Nanobody variants against a DUF721 domain-containing protein

The target is a DUF721 domain-containing protein from Fibrobacterota: MKKSNPPERIGAIVESILSQRGYLKPCMELGVVRAWPELVGKTLADITECTRVDEGTLYVRVESAPWRQEISFMKNRLLSKIKTETGCNTIEDIVFY

The starting nanobody, numbered sequentially like the target: EVQLVESGGGLVQPGGSLRLSCAASGRTFDIDVMAWYRQAPGKGRELVAGIIGNRITYYADSVKGRFTISRDNAKNTLYLQMNSLRPEDTAVYYCAAGDLFKLFDIDFPESDMDYWGQGTLVTVSS

Predicted starting complex, target first:
């Protein structure tokens, strides 16, 4: 007999249903795009726009070349933060343009 | 855990120059944001200059054109070159460091800094 607290159990059921219908990957990735300001904090959110995910790559428009260079050094931290804070495991790369 | 140690403070005449250093040690790979703050006697602590990475800089209006912040990532060292010093620059100068993902604004709010040095005294007096 499996037992879990109500919020965790409801979340697992929803994820199972979405996965079975082929929706979980696009829903999780859309969640990352929507959560971008909270993921990166206000300073980065003000100078970036997370635009889409395509074939496991997150596309982020960056306002200026100096910022783009500085943020590009943080790619691995951002990928780890996405996985840890959103649960989305399908994003494997970020392109800053 | 990150430790910050300032050095380079001292007594200097108005119009003079001084270079402050802040050595960062410990687990420094998450430190994207560094800044200098200062606290004059009887006053609150205020931002002097901040840097994100090596190239995004911010300066308080009172020091623009006179002070230059820079960072040597290879040595994990933050610098403040202070030129054309004035008596009102007299203060204890503090090095601070933090995480860019926590930074609320490019004016480097004090509450966003996770690590602080003990400070180094700069006195500008004839």

All structures and binding outcomes here are computational predictions, and none has been measured.

1. Q: What does D30→R + D105→I, in the binder's CDR1 and CDR3, do to the starting design?

A: It brings a large predicted loss, so the start remains the baseline. Binder D30 forms a salt bridge with target R77, and binder D105 has a backbone hydrogen bond to target T43. The variant cannot be placed reliably on the target, which leaves each substitution's part unclear.

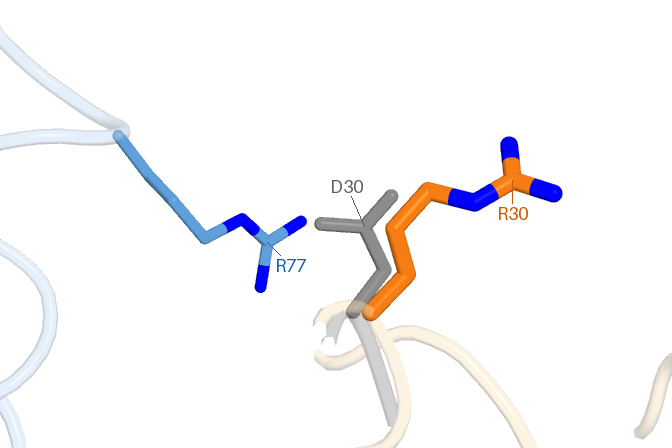
D30→R beside target R77, with the old side chain gray, the new one orange and the target's residues blue. Here and below, any dashes link polar atoms that lie close in one sampled model; a bond that most other predictions lack is treated as absent in the text.

2. Q: How does I56→A + L100→A, in CDR2 and CDR3, fare?

A: Predicted affinity falls sharply. In the baseline, binder I56 rests against target P66, W67 and E70, and binder L100 against target L44, W67 and M74. No dependable binding arrangement emerges with the alanines, which are probably too short to cover this largely hydrophobic surface.

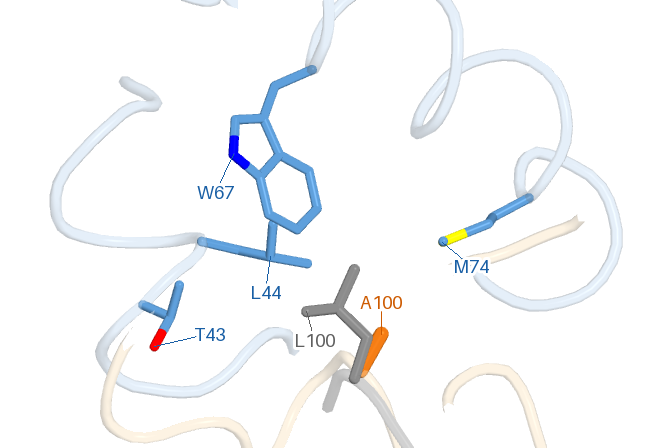
L100→A with target T43, L44, W67 and M74.

3. Q: What about D30→R alone?

A: It is predicted to be harmless, and the baseline stands. The arginine still lies against target R77, though like charges now sit where the salt bridge was. That bridge therefore seems dispensable, and the first variant's loss points to D105→I, alone or in combination.

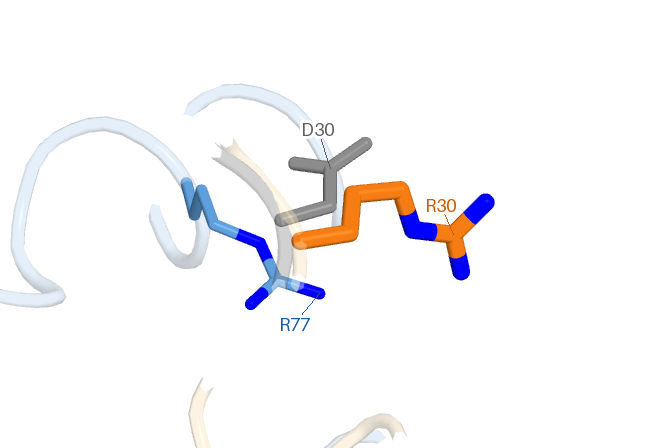
D30→R next to target R77.

4. Q: What follows from L103→I + F104→L in CDR3?

A: The variant is predicted to bind worse. Binder L103 makes a backbone hydrogen bond to target T43, while binder F104 leans on target K42. The variant's placement is uncertain. Branching near the backbone or removing the aromatic ring may disturb the loop, even though both positions stay hydrophobic.

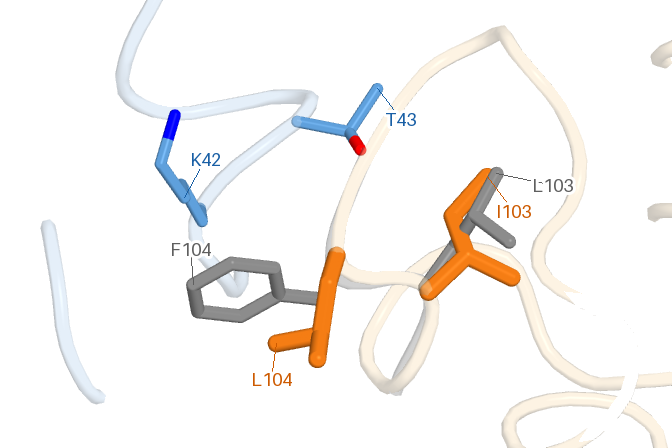
L103→I + F104→L with target K42 and T43.

5. Q: How does D30→T compare with the baseline?

A: Predicted affinity is about level, and the substitution is not kept. Threonine gives up the salt bridge and only grazes target R77, and binder R55 loses its backbone hydrogen bond to target E70. Again, position 30 appears not to need a negative charge.

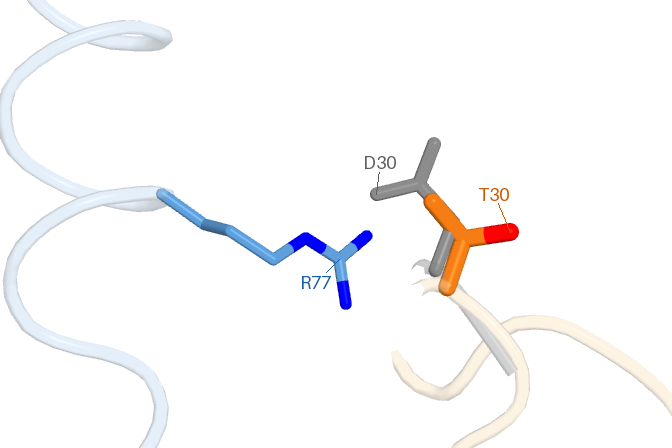
D30→T beside target R77.

6. Q: What is the effect of R55→N + F101→R, in CDR2 and CDR3?

A: The pair is computed to be highly unfavorable. Binder R55 contacts target P66, Q69 and E70, forming a salt bridge with the last. Binder F101 nestles among target V40, L44, M74, R77, L78 and K81. The variant has no trustworthy modelled position. Arginine plausibly suits that greasy, positively edged pocket poorly, but its effect is not isolated.

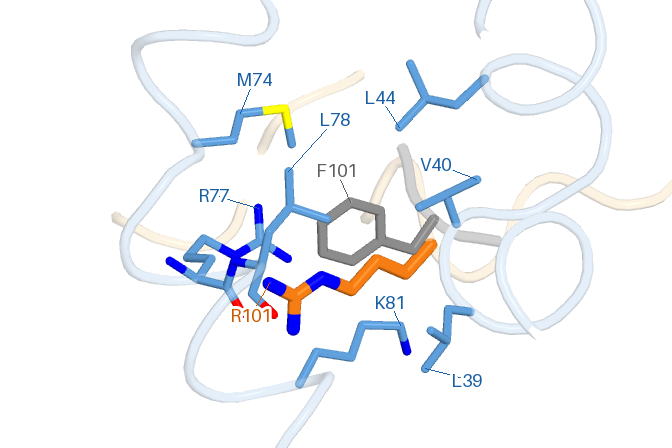
F101→R, overlaid on the baseline's pose, among target L39, V40, L44, M74, R77, L78 and K81.

7. Q: What happens with L100→F?

A: This is predicted to be harmful. The binder's leucine fits against target L44, W67 and M74, whereas phenylalanine leaves the complex without a reliable model. The ring is hydrophobic too, so its bulk or flat shape is the likelier difficulty.

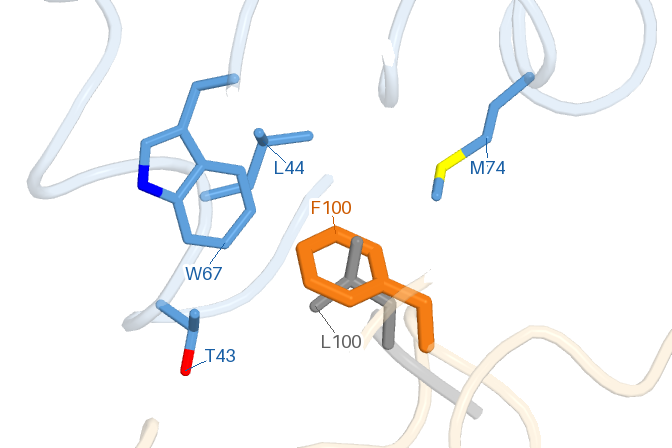
L100→F with target T43, L44, W67 and M74.

8. Q: How does R55→T + F104→R fare?

A: Predicted affinity rises, and this variant becomes the baseline. Binder T55 hydrogen-bonds to target E70 and retains the backbone bond there, giving up arginine's salt bridge and its contacts with target P66 and Q69. Binder R104 only brushes target K42 and T43, where phenylalanine lay against K42. A compact polar group may suit E70, but either substitution could supply the gain.

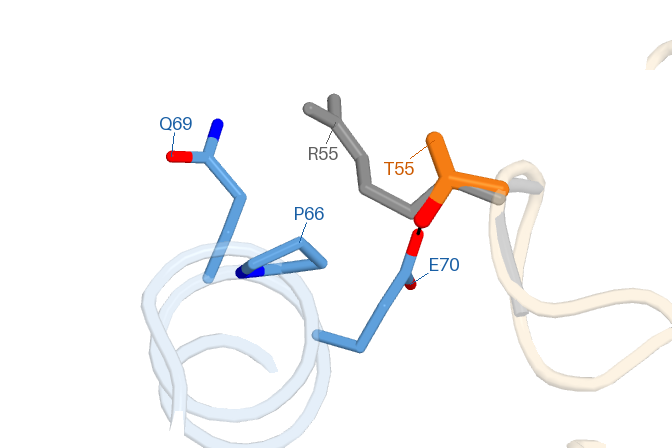
R55→T with target P66, Q69 and E70.

9. Q: What does G53→T do in CDR2?

A: The result is a predicted loss. Glycine scarcely reaches target E70, while threonine presses against it and forms a hydrogen bond. However, binder T55 loses its backbone bond to E70, suggesting that the added side chain displaces a useful arrangement of the loop.

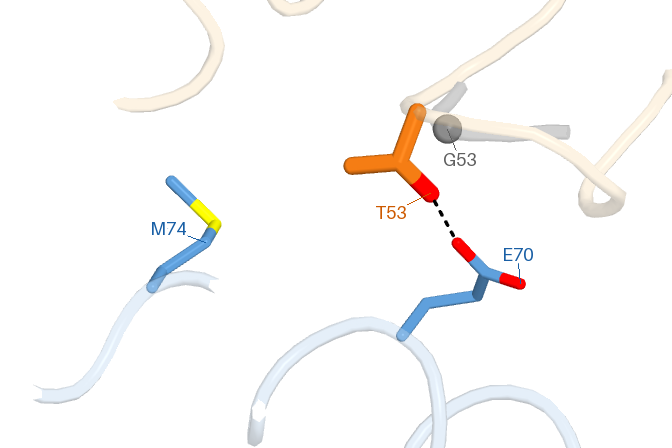
G53→T with target E70 and M74.

10. Q: What comes of T55→Y + F101→T?

A: The variant is predicted to bind much worse. Binder Y55 meets target Q69 and keeps the backbone bond to target E70, but lacks threonine's other hydrogen bond. Binder T101 reaches target V40 and K81 while losing L44, M74, R77 and L78. An underfilled pocket is a likely cause, though the tyrosine may contribute.

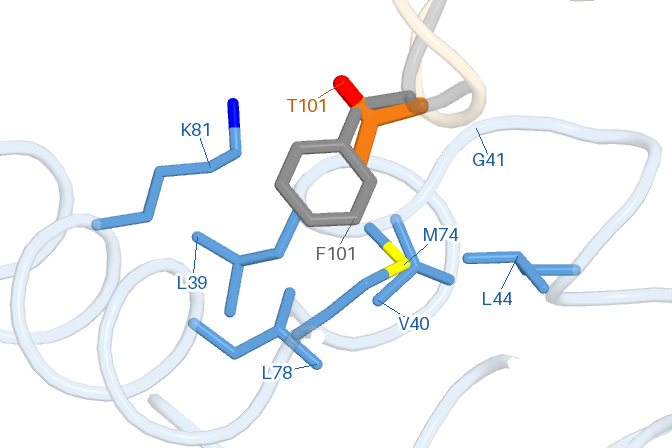
F101→T among target L39, V40, G41, L44, M74, L78 and K81.

11. Q: What happens with L100→I?

A: It is predicted to be helpful and joins the baseline. Isoleucine keeps target L44 and M74 and trades W67 for T43, while binder F101 loses its contact with target M74. As leucine and isoleucine are the same size, the gain probably comes from shape, with the earlier branch fitting better beside T43 and L44.

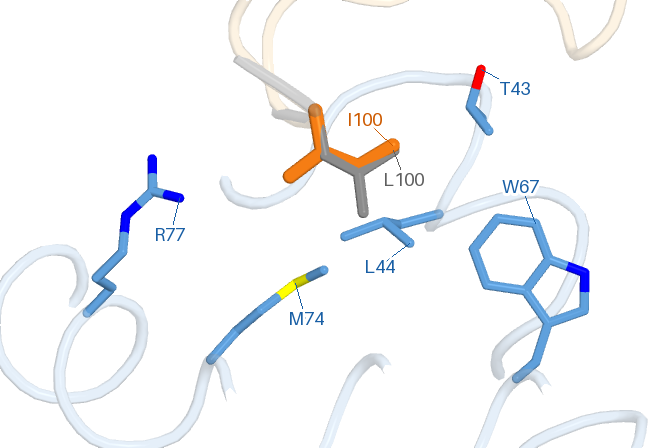
L100→I with target T43, L44, W67, M74 and R77.

12. Q: How does CDR2 respond to N54→S + I56→W?

A: There is a large predicted loss. Binder S54 preserves asparagine's backbone hydrogen bond to target E70. Binder W56 touches only target W67, where isoleucine also reaches P66 and E70. Tryptophan may be too bulky to settle into this patch, although neither substitution is tested alone.

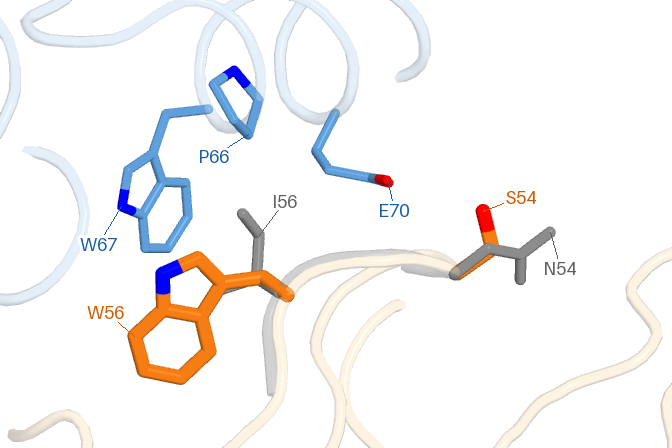
N54→S + I56→W with target P66, W67 and E70.

13. Q: What is the effect of D30→S + I56→V?

A: The pair is computed to be unfavorable. Binder S30 loses the salt bridge and most contact with target R77. Binder V56 holds on to target P66 and W67 but falls short of E70. Given the earlier tolerance at position 30, the shorter side chain at 56 is the likelier cause, though this is unproven.

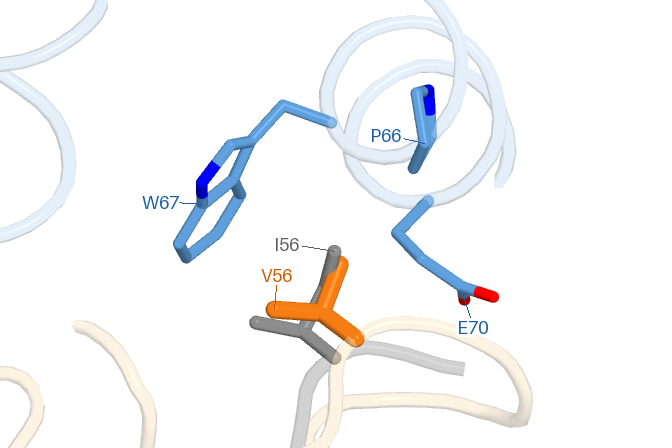
I56→V with target P66, W67 and E70.

14. Q: How does N54→V compare with the baseline?

A: Predicted binding is essentially unchanged, so asparagine stays. Valine makes the same backbone hydrogen bond to target E70, and binder T55 now also rests against that glutamate. A bond that depends little on the side chain at 54 would explain the tolerance.

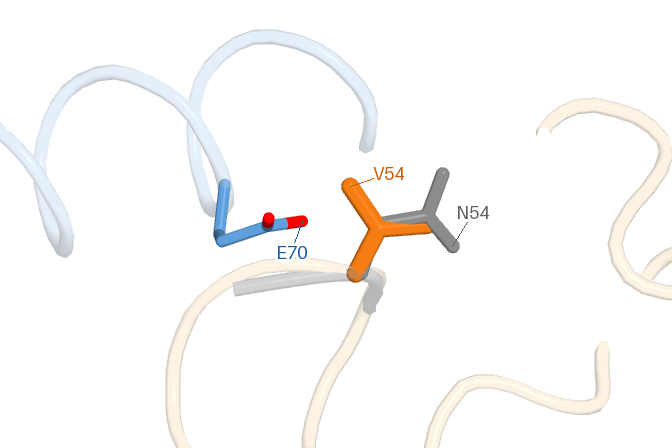
N54→V beside target E70.

15. Q: What follows from F29→D + D105→S, in CDR1 and CDR3?

A: They give a predicted gain, and both enter the baseline. Binder position 29 has no lasting target contact before or after, and binder S105 keeps aspartate's backbone hydrogen bond to target T43. These contacts do not explain the gain or show which substitution provides it.

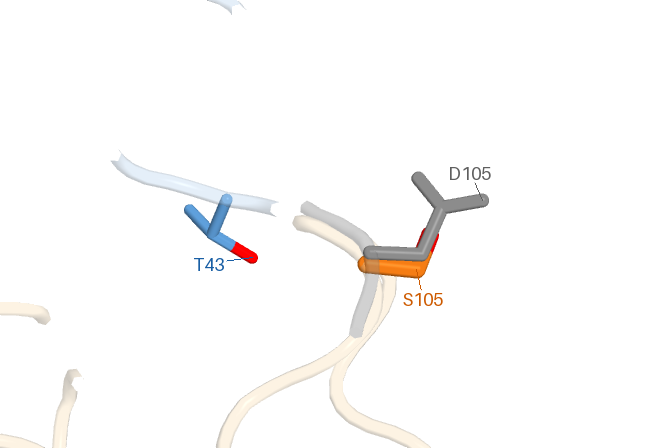
D105→S beside target T43.

16. Q: What does D30→N + L103→F do?

A: Predicted affinity falls steeply. Binder N30 still touches and hydrogen-bonds to target R77, but lacks the salt bridge and the backbone bond that D30 makes in this baseline. Binder F103 retains leucine's backbone bonds with target T43. With D30's charge dispensable earlier, the contacts do not readily account for so large a loss.

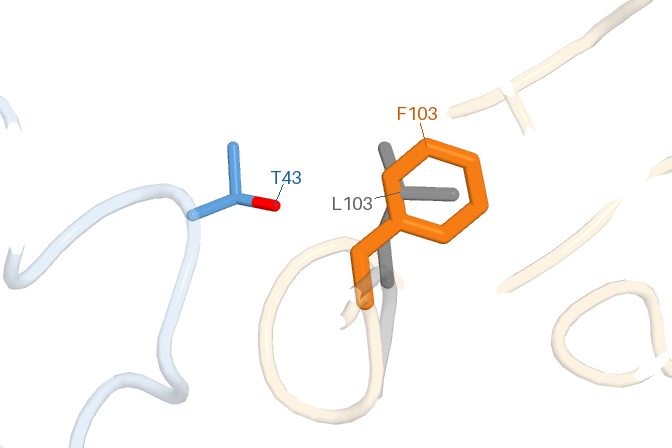
L103→F beside target T43.

17. Q: How does D32→R + I52→Y, in CDR1 and CDR2, fare?

A: It is predicted to be very harmful. Binder D32's salt bridge with target R77 gives way to one between R32 and target E70, and the arginine also meets target F73 and M74. Binder Y52 lies against target W67 as isoleucine does, and binder F101 regains target M74. Yet binder N54 and T55 lose their hydrogen bonds to E70, suggesting that the new contacts come at the cost of CDR2's hold.

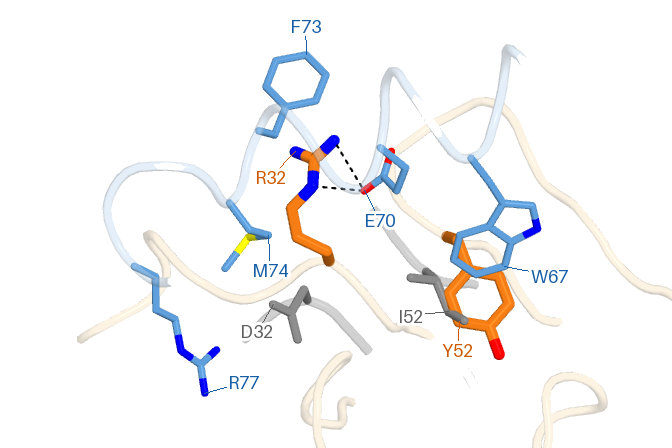
D32→R + I52→Y with target W67, E70, F73, M74 and R77.

The best design overall carries F29→D + R55→T + L100→I + F104→R + D105→S. It has a confidently modelled interface and is predicted to bind far better than the start: EVQLVESGGGLVQPGGSLRLSCAASGRTDDIDVMAWYRQAPGKGRELVAGIIGNTITYYADSVKGRFTISRDNAKNTLYLQMNSLRPEDTAVYYCAAGDIFKLRSIDFPESDMDYWGQGTLVTVSS

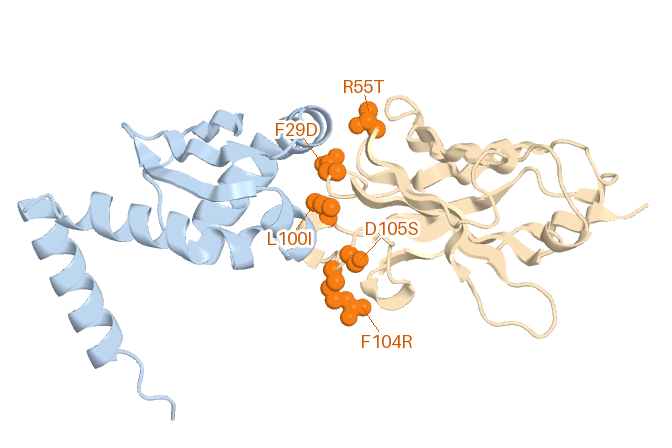
The final complex, with the target pale blue, the binder pale orange and the side chains that differ from the start as orange spheres.

The predictions favor a binder that fits hydrophobic side chains closely against the target's helices. Binder F101 fills the pocket lined by target V40, L44, R77, L78 and K81. At binder position 100, isoleucine is preferred to leucine, and leucine to phenylalanine. Binder I52 and I56 cover target W67, with I56 extending to P66 and E70.

Around this core, the favored design hydrogen-bonds to target E70 through binder N54 and T55, with glycine at 53, and to target T43 through binder L103 and a small polar residue at 105. Binder D30, D32 and D99 pair with target R77. Positions 30 and 54 tolerate the single substitutions tried.

The predictions argue against threonine at binder position 53 and phenylalanine at 100. On the weaker evidence of paired substitutions, they also disfavor a small or charged residue at 101, a smaller or much larger one at 56, isoleucine at 105, replacing L103, and charge reversal at 32 together with tyrosine at 52.